# A nanobody against ribosomal protein uL29

The surface this nanobody covers on uL29, a large ribosomal subunit protein from Planctomycetota, takes in the amino terminus, neighbouring helices and a loop. It mixes exposed methionines and leucines with glutamates and basic side chains.

Target sequence: MKARELREMSTEQLEALLRETSEALFRLRIQKQTERLASPMEPRMKRRLIARIKTILNERARAEAQKQGA

Starting nanobody: QVQLVESGGGLVQAEGSLRLSCLVSGDTSMVVSMGWYRQAPGKQREFVAKIIGESIINYADSVRGRFTISKDNSKKTLYLQMGSLQPEDTAVYYCRLSSDDDYWGQGTQVTVSS

Folding the sequences together gives this model.
Amino acid sequence: MKARELREMSTEQLEALLRETSEALFRLRIQKQTERLASPMEPRMKRRLIARIKTILNERARAEAQKQGA
Amino acid sequence: QVQLVESGGGLVQAEGSLRLSCLVSGDTSMVVSMGWYRQAPGKQREFVAKIIGESIINYADSVRGRFTISKDNSKKTLYLQMGSLQPEDTAVYYCRLSSDDDYWGQGTQVTVSS
């Protein structure tokens, strides 16, 4: 999912997606430790998605702080 | 590779209902969002509804309250329940899956007669 589409989501929706994706990544890490990983590229994709979401959320938090500081 | 096959389109009278299905084959582990788009003759393709992740659902304003998107992970199927159909809903409806790449179905025709 491209960054442009993620930026169209509300902050609440991004936080929900971050939570869901983080939970899914945790389960995949458990599978990897037990060597039952079905899709080896899936953890990398989820880490990338999490990073993109966090970047957008940080940008919004900085923009909100700037408004309140004005 | 991911392949999408839509079904359930057809001719229906105004105020009628249809249920579209999108059967997904291939590896879906990289998919982030699943949704429906539509294109009427002479118009640009427009967003209808999508599910992002497992629980985040968005609708276009023109269909909110009339259409319901859902999925069944065990059947690898995305659904669009369309109610209170109007002639302006006439279009080819496309299933879309999004990851780092986009995957599109061939489309299914929905025609709503007045």

Numbering is sequential along each chain and follows no antibody scheme. All structures and outcomes here are computed, and none has been checked by experiment. Each step mutates the incumbent, the best design so far, and is judged against it.

## CDR3 and the target's amino terminus

The first mutation is p.Ser98Tyr, at a CDR3 serine that only grazes the target's Met1 and Glu5. Predicted affinity is much lower. The tyrosine rests against both residues, but the binder's Met30 and Val32 lose methionine contacts, suggesting that the ring displaces CDR1.

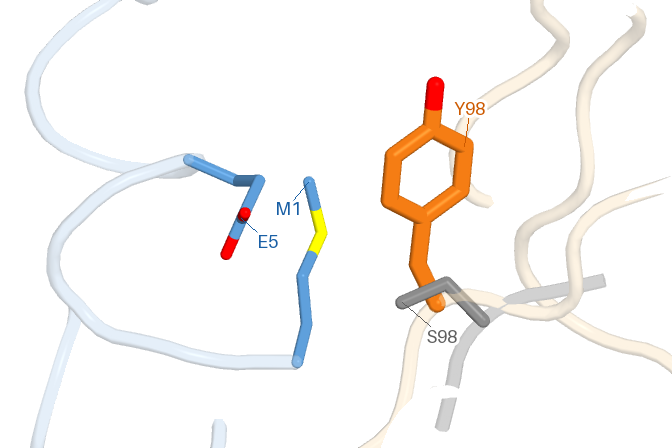
The p.Ser98Tyr site beside target Met1 and Glu5, with the old side chain gray, the new one orange and target residues blue. Here and below, any dashes link polar atoms that lie close in one sampled model; only those that persist from model to model count as bonds in the text.

Next, p.Asp100Ile replaces an aspartate that forms salt bridges with the target's Arg48 and Arg52 and a backbone hydrogen bond to Lys2. This is predicted to impair binding. Isoleucine keeps none of these and lies against the target's Met45, probably poor compensation for leaving the arginines unpaired.

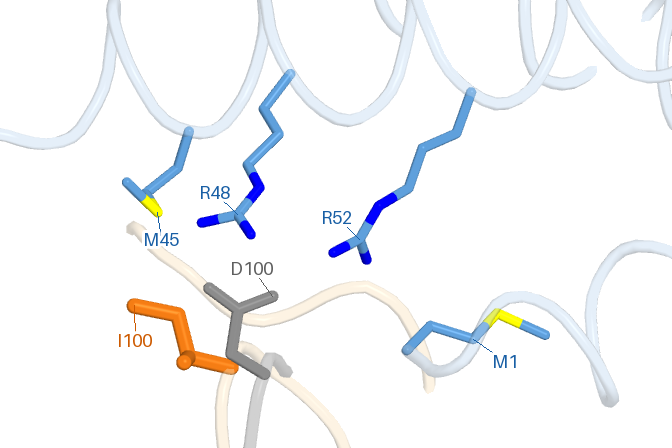
The p.Asp100Ile site with target Met45, Arg48 and Arg52.

The binder's Ser99 bonds backbone to backbone with the target's Met1. With p.Ser99Glu, the design is a far poorer predicted binder. That bond survives and the binder's Ser33 gains contacts, but Ser29, Met30 and Val32 all lose some. The long side chain may unsettle CDR1 indirectly.

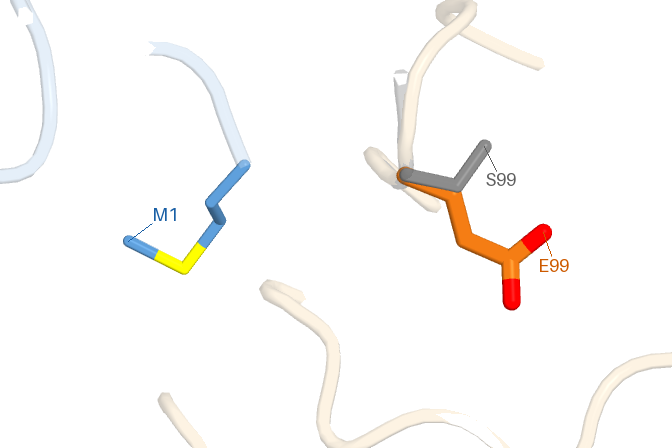
The p.Ser99Glu site next to target Met1.

## CDR1 and the adjoining CDR2

In CDR1, p.Val32Tyr enlarges a valine nestled against the target's Met1, Met45 and Leu49. The mutation is predicted to impair binding severely. Tyrosine still meets Met1 and hydrogen-bonds to the target's Glu5, but the binder loses its Ser99 backbone bond and the bridge from Asp100 to target Arg48. The ring seems to crowd CDR3.

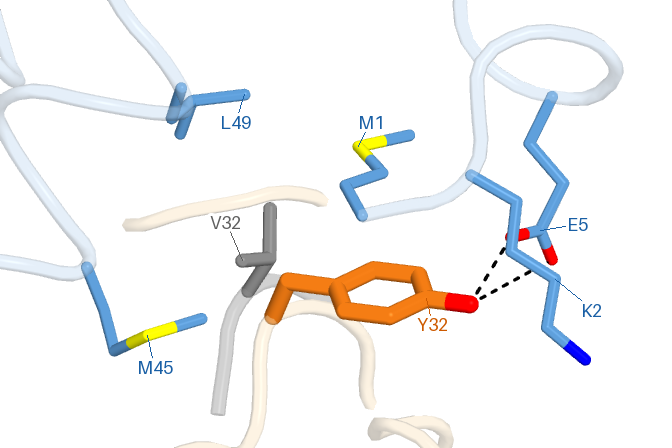
The p.Val32Tyr site among target Met1, Glu5, Met45 and Leu49.

The mutation p.Asp27Ile removes a CDR1 charge that just brushes the target's Ser39. It is predicted to improve binding, and the variant becomes the incumbent. Isoleucine itself hardly reaches the target's Ala38 and Glu42, but the pose shifts. The binder's Thr28 now lies against target Leu28 and hydrogen-bonds to Ala38 and Glu42, while binder Ser29 and Met30 give up earlier contacts. The benefit probably comes from this reseating, perhaps eased by removing an acid near the target's Glu42.

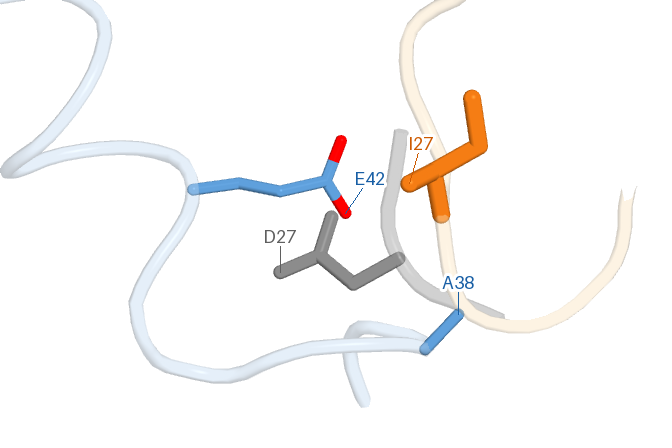
The p.Asp27Ile site near target Ala38 and Glu42, with the old binder laid onto the new pose.

In this pose the binder's Val31 sits against the target's Glu20 and Ala24, its backbone bonded to Lys46. After p.Val31Phe, predicted affinity is far lower. The ring spreads over the target's Leu17, Glu20, Thr21, Lys46 and Leu49, yet binder Thr28 loses its new contacts. Extra bulk here appears to lever CDR1 out of place.

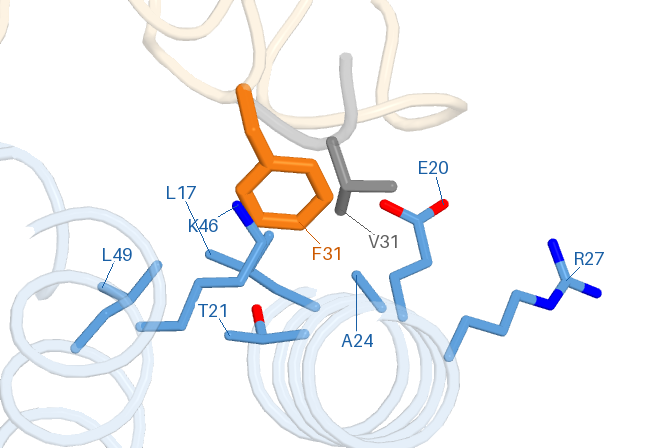
The p.Val31Phe site among target Leu17, Glu20, Thr21, Lys46 and Leu49.

In CDR2, p.Gly53Met adds a side chain where glycine skims the target's Leu17 and Glu20. The result is a much poorer predicted binder, with no reliable pose. Glycine may permit a close approach or a loop shape that methionine cannot.

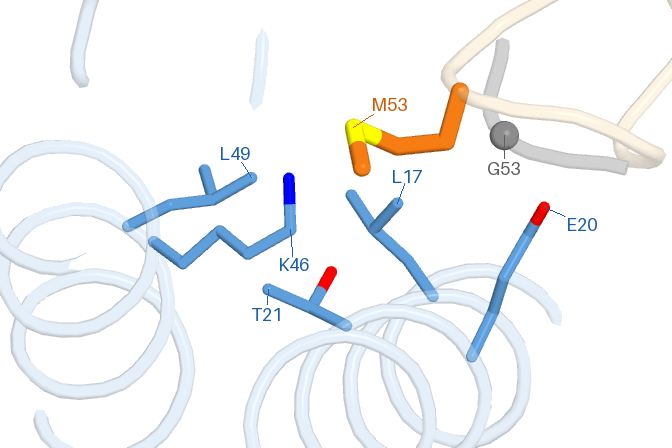
The p.Gly53Met site facing target Leu17 and Glu20.

The binder's Val32 now has only a glancing contact with the target's Lys46. With p.Val32Glu, predicted affinity is about the same, and the incumbent stays. Glutamate forms a salt bridge with Lys46 but also approaches the target's Glu42, so attraction and repulsion may cancel.

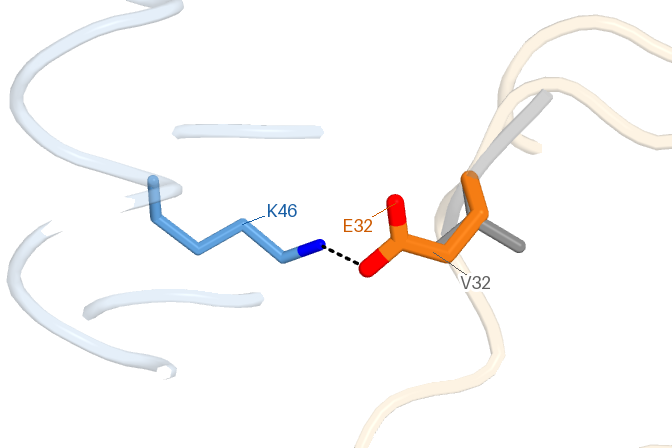
The p.Val32Glu site beside target Lys46.

## CDR2 along the target's helix

The following step, p.Ile56Tyr, changes a CDR2 residue resting on the target's Gln13. Predicted affinity is higher, and the tyrosine is carried forward with Ile27. The ring covers the target's Met9 as well as Gln13, while the binder's Ser33 gains a hydrogen bond to target Glu5 and Ile52 settles against that glutamate. A broad aromatic face plausibly steadies this whole patch.

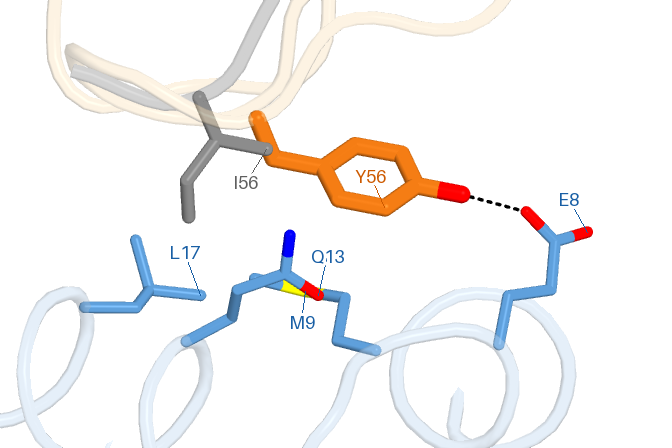
The p.Ile56Tyr site with target Met9 and Gln13.

Next door, p.Ser55Lys replaces a serine in faint contact with the target's Glu20. Predicted binding is essentially unchanged, so serine remains. Lysine merely brushes the target's Ala16 and Glu20 without forming a salt bridge; an opposite charge nearby is evidently not enough.

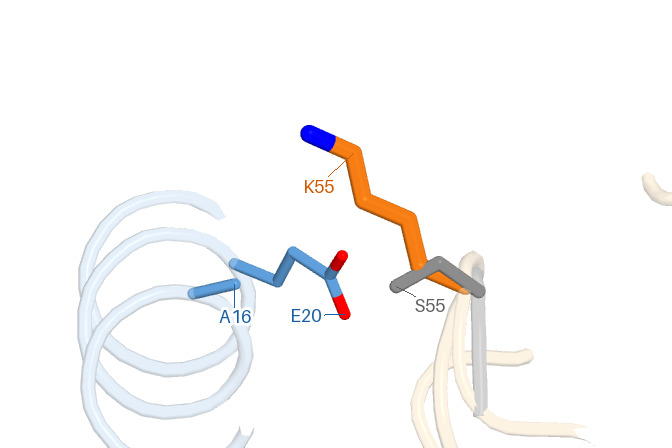
The p.Ser55Lys site near target Ala16 and Glu20.

The mutation p.Tyr56Arg exchanges the ring lying over the target's Met9 and Gln13 for a flexible cation. It is predicted to impair binding. Arginine keeps only Gln13, and the binder's Ser33 and Ile52 let go of target Glu5, consistent with the ring supporting its neighbours.

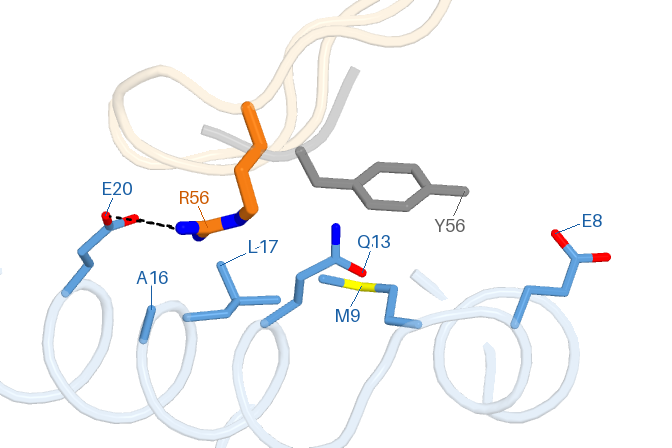
The p.Tyr56Arg site with target Met9 and Gln13.

## Around the target's Glu20

With p.Val31Lys, a long, charged residue replaces the CDR1 valine that lies on the target's Glu20 and Ala24 and bonds through its backbone to Lys46. Predicted affinity is much lower, and no dependable pose emerges. Like phenylalanine, lysine is probably too large for this spot.

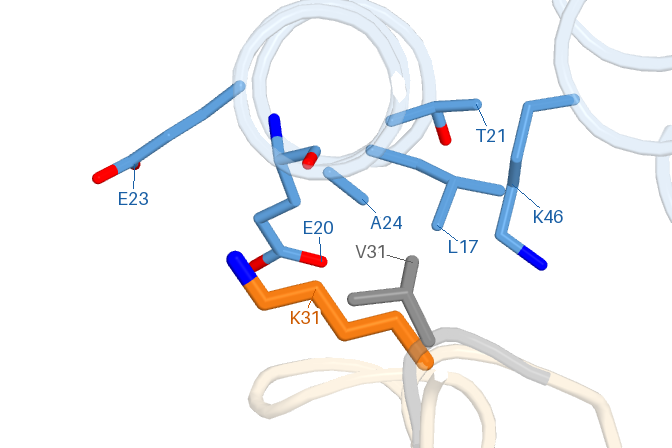
The p.Val31Lys variant laid onto the earlier design's pose, near target Glu20, Ala24 and Lys46.

The binder's Glu54 leans on the target's Glu20 and holds it with a backbone hydrogen bond. Shortening it by p.Glu54Asp leaves predicted affinity about level, and the incumbent stands. Both contacts persist, although the two acids now lie close, and binder Val31 adds a contact with target Thr21. The backbone bond likely matters more than side-chain length.

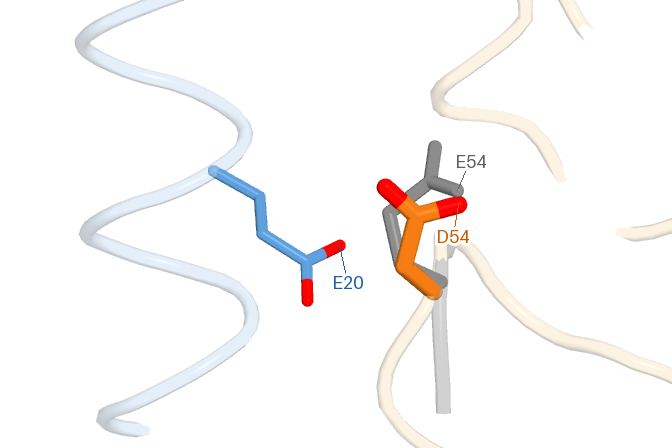
The p.Glu54Asp site beside target Glu20.

## Contacts across the binder's loops

Back in CDR3, p.Ser99Asp alters the residue whose backbone pairs with the target's Met1. The variant is a comparable predicted binder and is not retained. Aspartate preserves the bond and touches the target's Met45. It may fit better than glutamate because it is shorter, though glutamate was tried before the pose shifted.

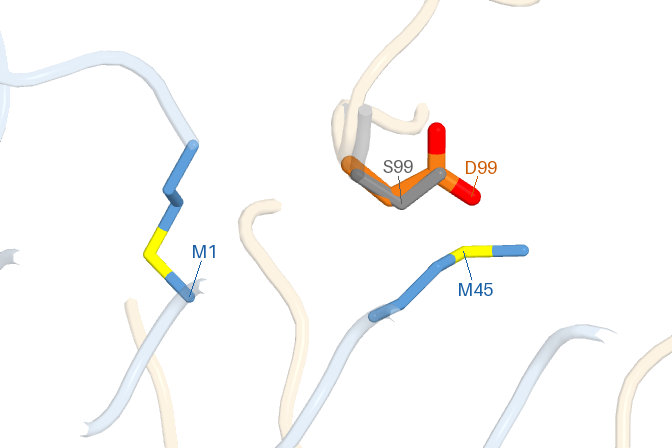
The p.Ser99Asp site with target Met1 and Met45.

In CDR2, p.Tyr56Met puts a flexible nonpolar chain in place of the ring on the target's Met9 and Gln13. Predicted affinity is lower. Methionine reaches both and also the target's Leu17, but the binder's Ser33, Lys50 and Ile52 all lose hold of target Glu5. Covering Met9 apparently does not suffice.

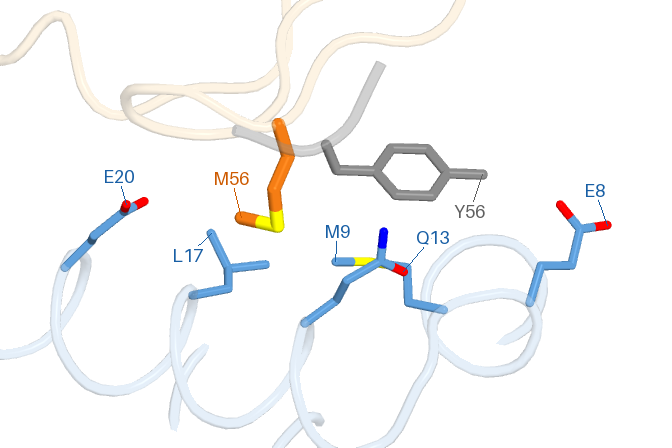
The p.Tyr56Met site with target Met9, Gln13 and Leu17.

For p.Val32Arg, the starting point is a CDR1 valine lightly touching the target's Met1 and Lys46. The mutation is predicted to impair binding greatly, and the model finds no convincing pose. Bulk, as with tyrosine, may be the problem, compounded by a positive charge near Lys46.

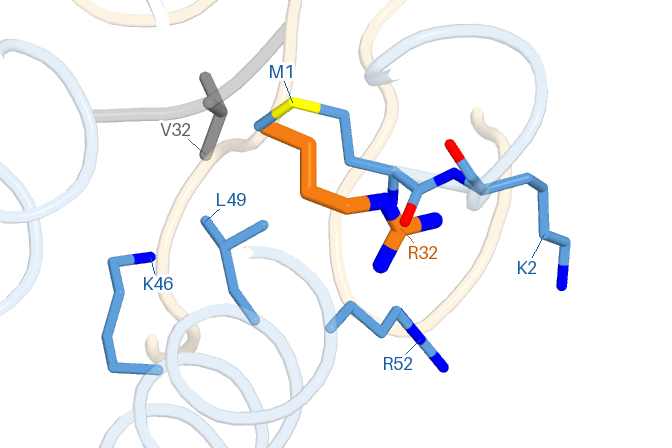
The p.Val32Arg variant laid onto the earlier design's pose, near target Met1, Lys46 and Arg52.

The binder's Ser29 tucks against the target's Leu28 and bonds through its backbone to Glu42. Introducing p.Ser29Phe gives a far poorer predicted binder. Phenylalanine finds no lasting contact, and CDR1 rearranges: despite some new contacts, Thr28 leaves target Leu28 and Ala38, and Val31 leaves target Ala24. The loop's fit seems to need a small residue here.

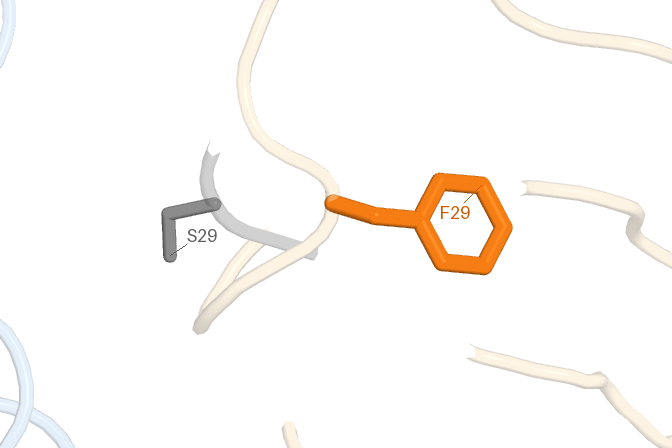
The p.Ser29Phe site, with the old binder laid onto the new pose and no target residue close enough to draw.

The mutation p.Lys50Tyr removes the CDR2 lysine that forms salt bridges with the target's Glu5 and Glu8. Predicted affinity is sharply lower. Tyrosine offers only a hydrogen bond to Glu8, and a neutral hydroxyl is probably a weak substitute for a cation between acids.

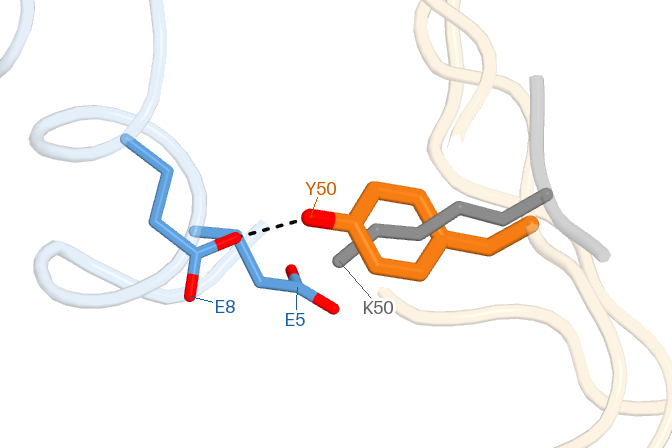
The p.Lys50Tyr site facing target Glu5 and Glu8.

With p.Tyr56Leu, a branched aliphatic residue replaces the ring covering the target's Met9 and Gln13. This makes a poorer predicted binder. Leucine touches only Gln13, and the binder's Ser33, Lys50 and Ile52 lose target Glu5. Every replacement tried for the tyrosine loosens the hold on that glutamate, which suggests that the ring's value is partly indirect.

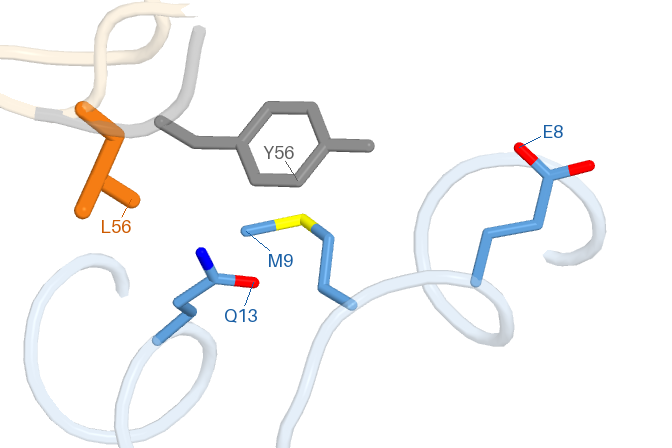
The p.Tyr56Leu site with target Met9 and Gln13.

## The interface as a whole

The best design is p.Asp27Ile/p.Ile56Tyr, a better predicted binder than the starting nanobody, with a confidently modelled interface.

Final nanobody: QVQLVESGGGLVQAEGSLRLSCLVSGITSMVVSMGWYRQAPGKQREFVAKIIGESYINYADSVRGRFTISKDNSKKTLYLQMGSLQPEDTAVYYCRLSSDDDYWGQGTQVTVSS

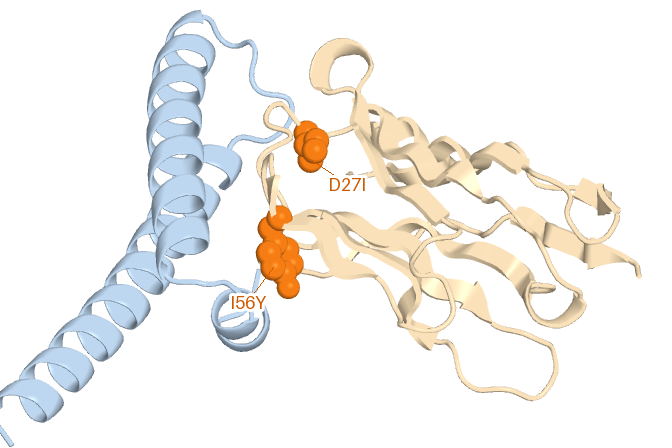
The whole final complex, with the target pale blue, the binder pale orange and the side chains that differ from the start as orange spheres.

The predictions favor matched charges around the target's amino terminus. The binder's Lys50 pairs with target Glu5 and Glu8, supported at Glu5 by binder Arg96 and Ser33, while binder Asp100 pairs with target Arg48 and Arg52. Nonpolar cover comes from binder Ile52, over target Met1, Met9 and Leu17, and from the aromatic Tyr56, over target Met9 and Gln13.

In CDR1 they favor isoleucine over aspartate at position 27, with compact residues following: Thr28 and Ser29 against the target's Leu28 and Glu42, and Val31 against its Glu20 and Ala24. Binder positions 54 and 99 contribute backbone bonds and tolerate aspartate, and position 55 accepts serine or lysine.

The modelled results argue against large side chains at binder positions 29, 31, 32, 53 and 98, against glutamate at 99, and against giving up the charges at 50 and 100 or the ring at 56. On this target, a mutation's own new contacts seem to count for little if neighbouring residues lose theirs.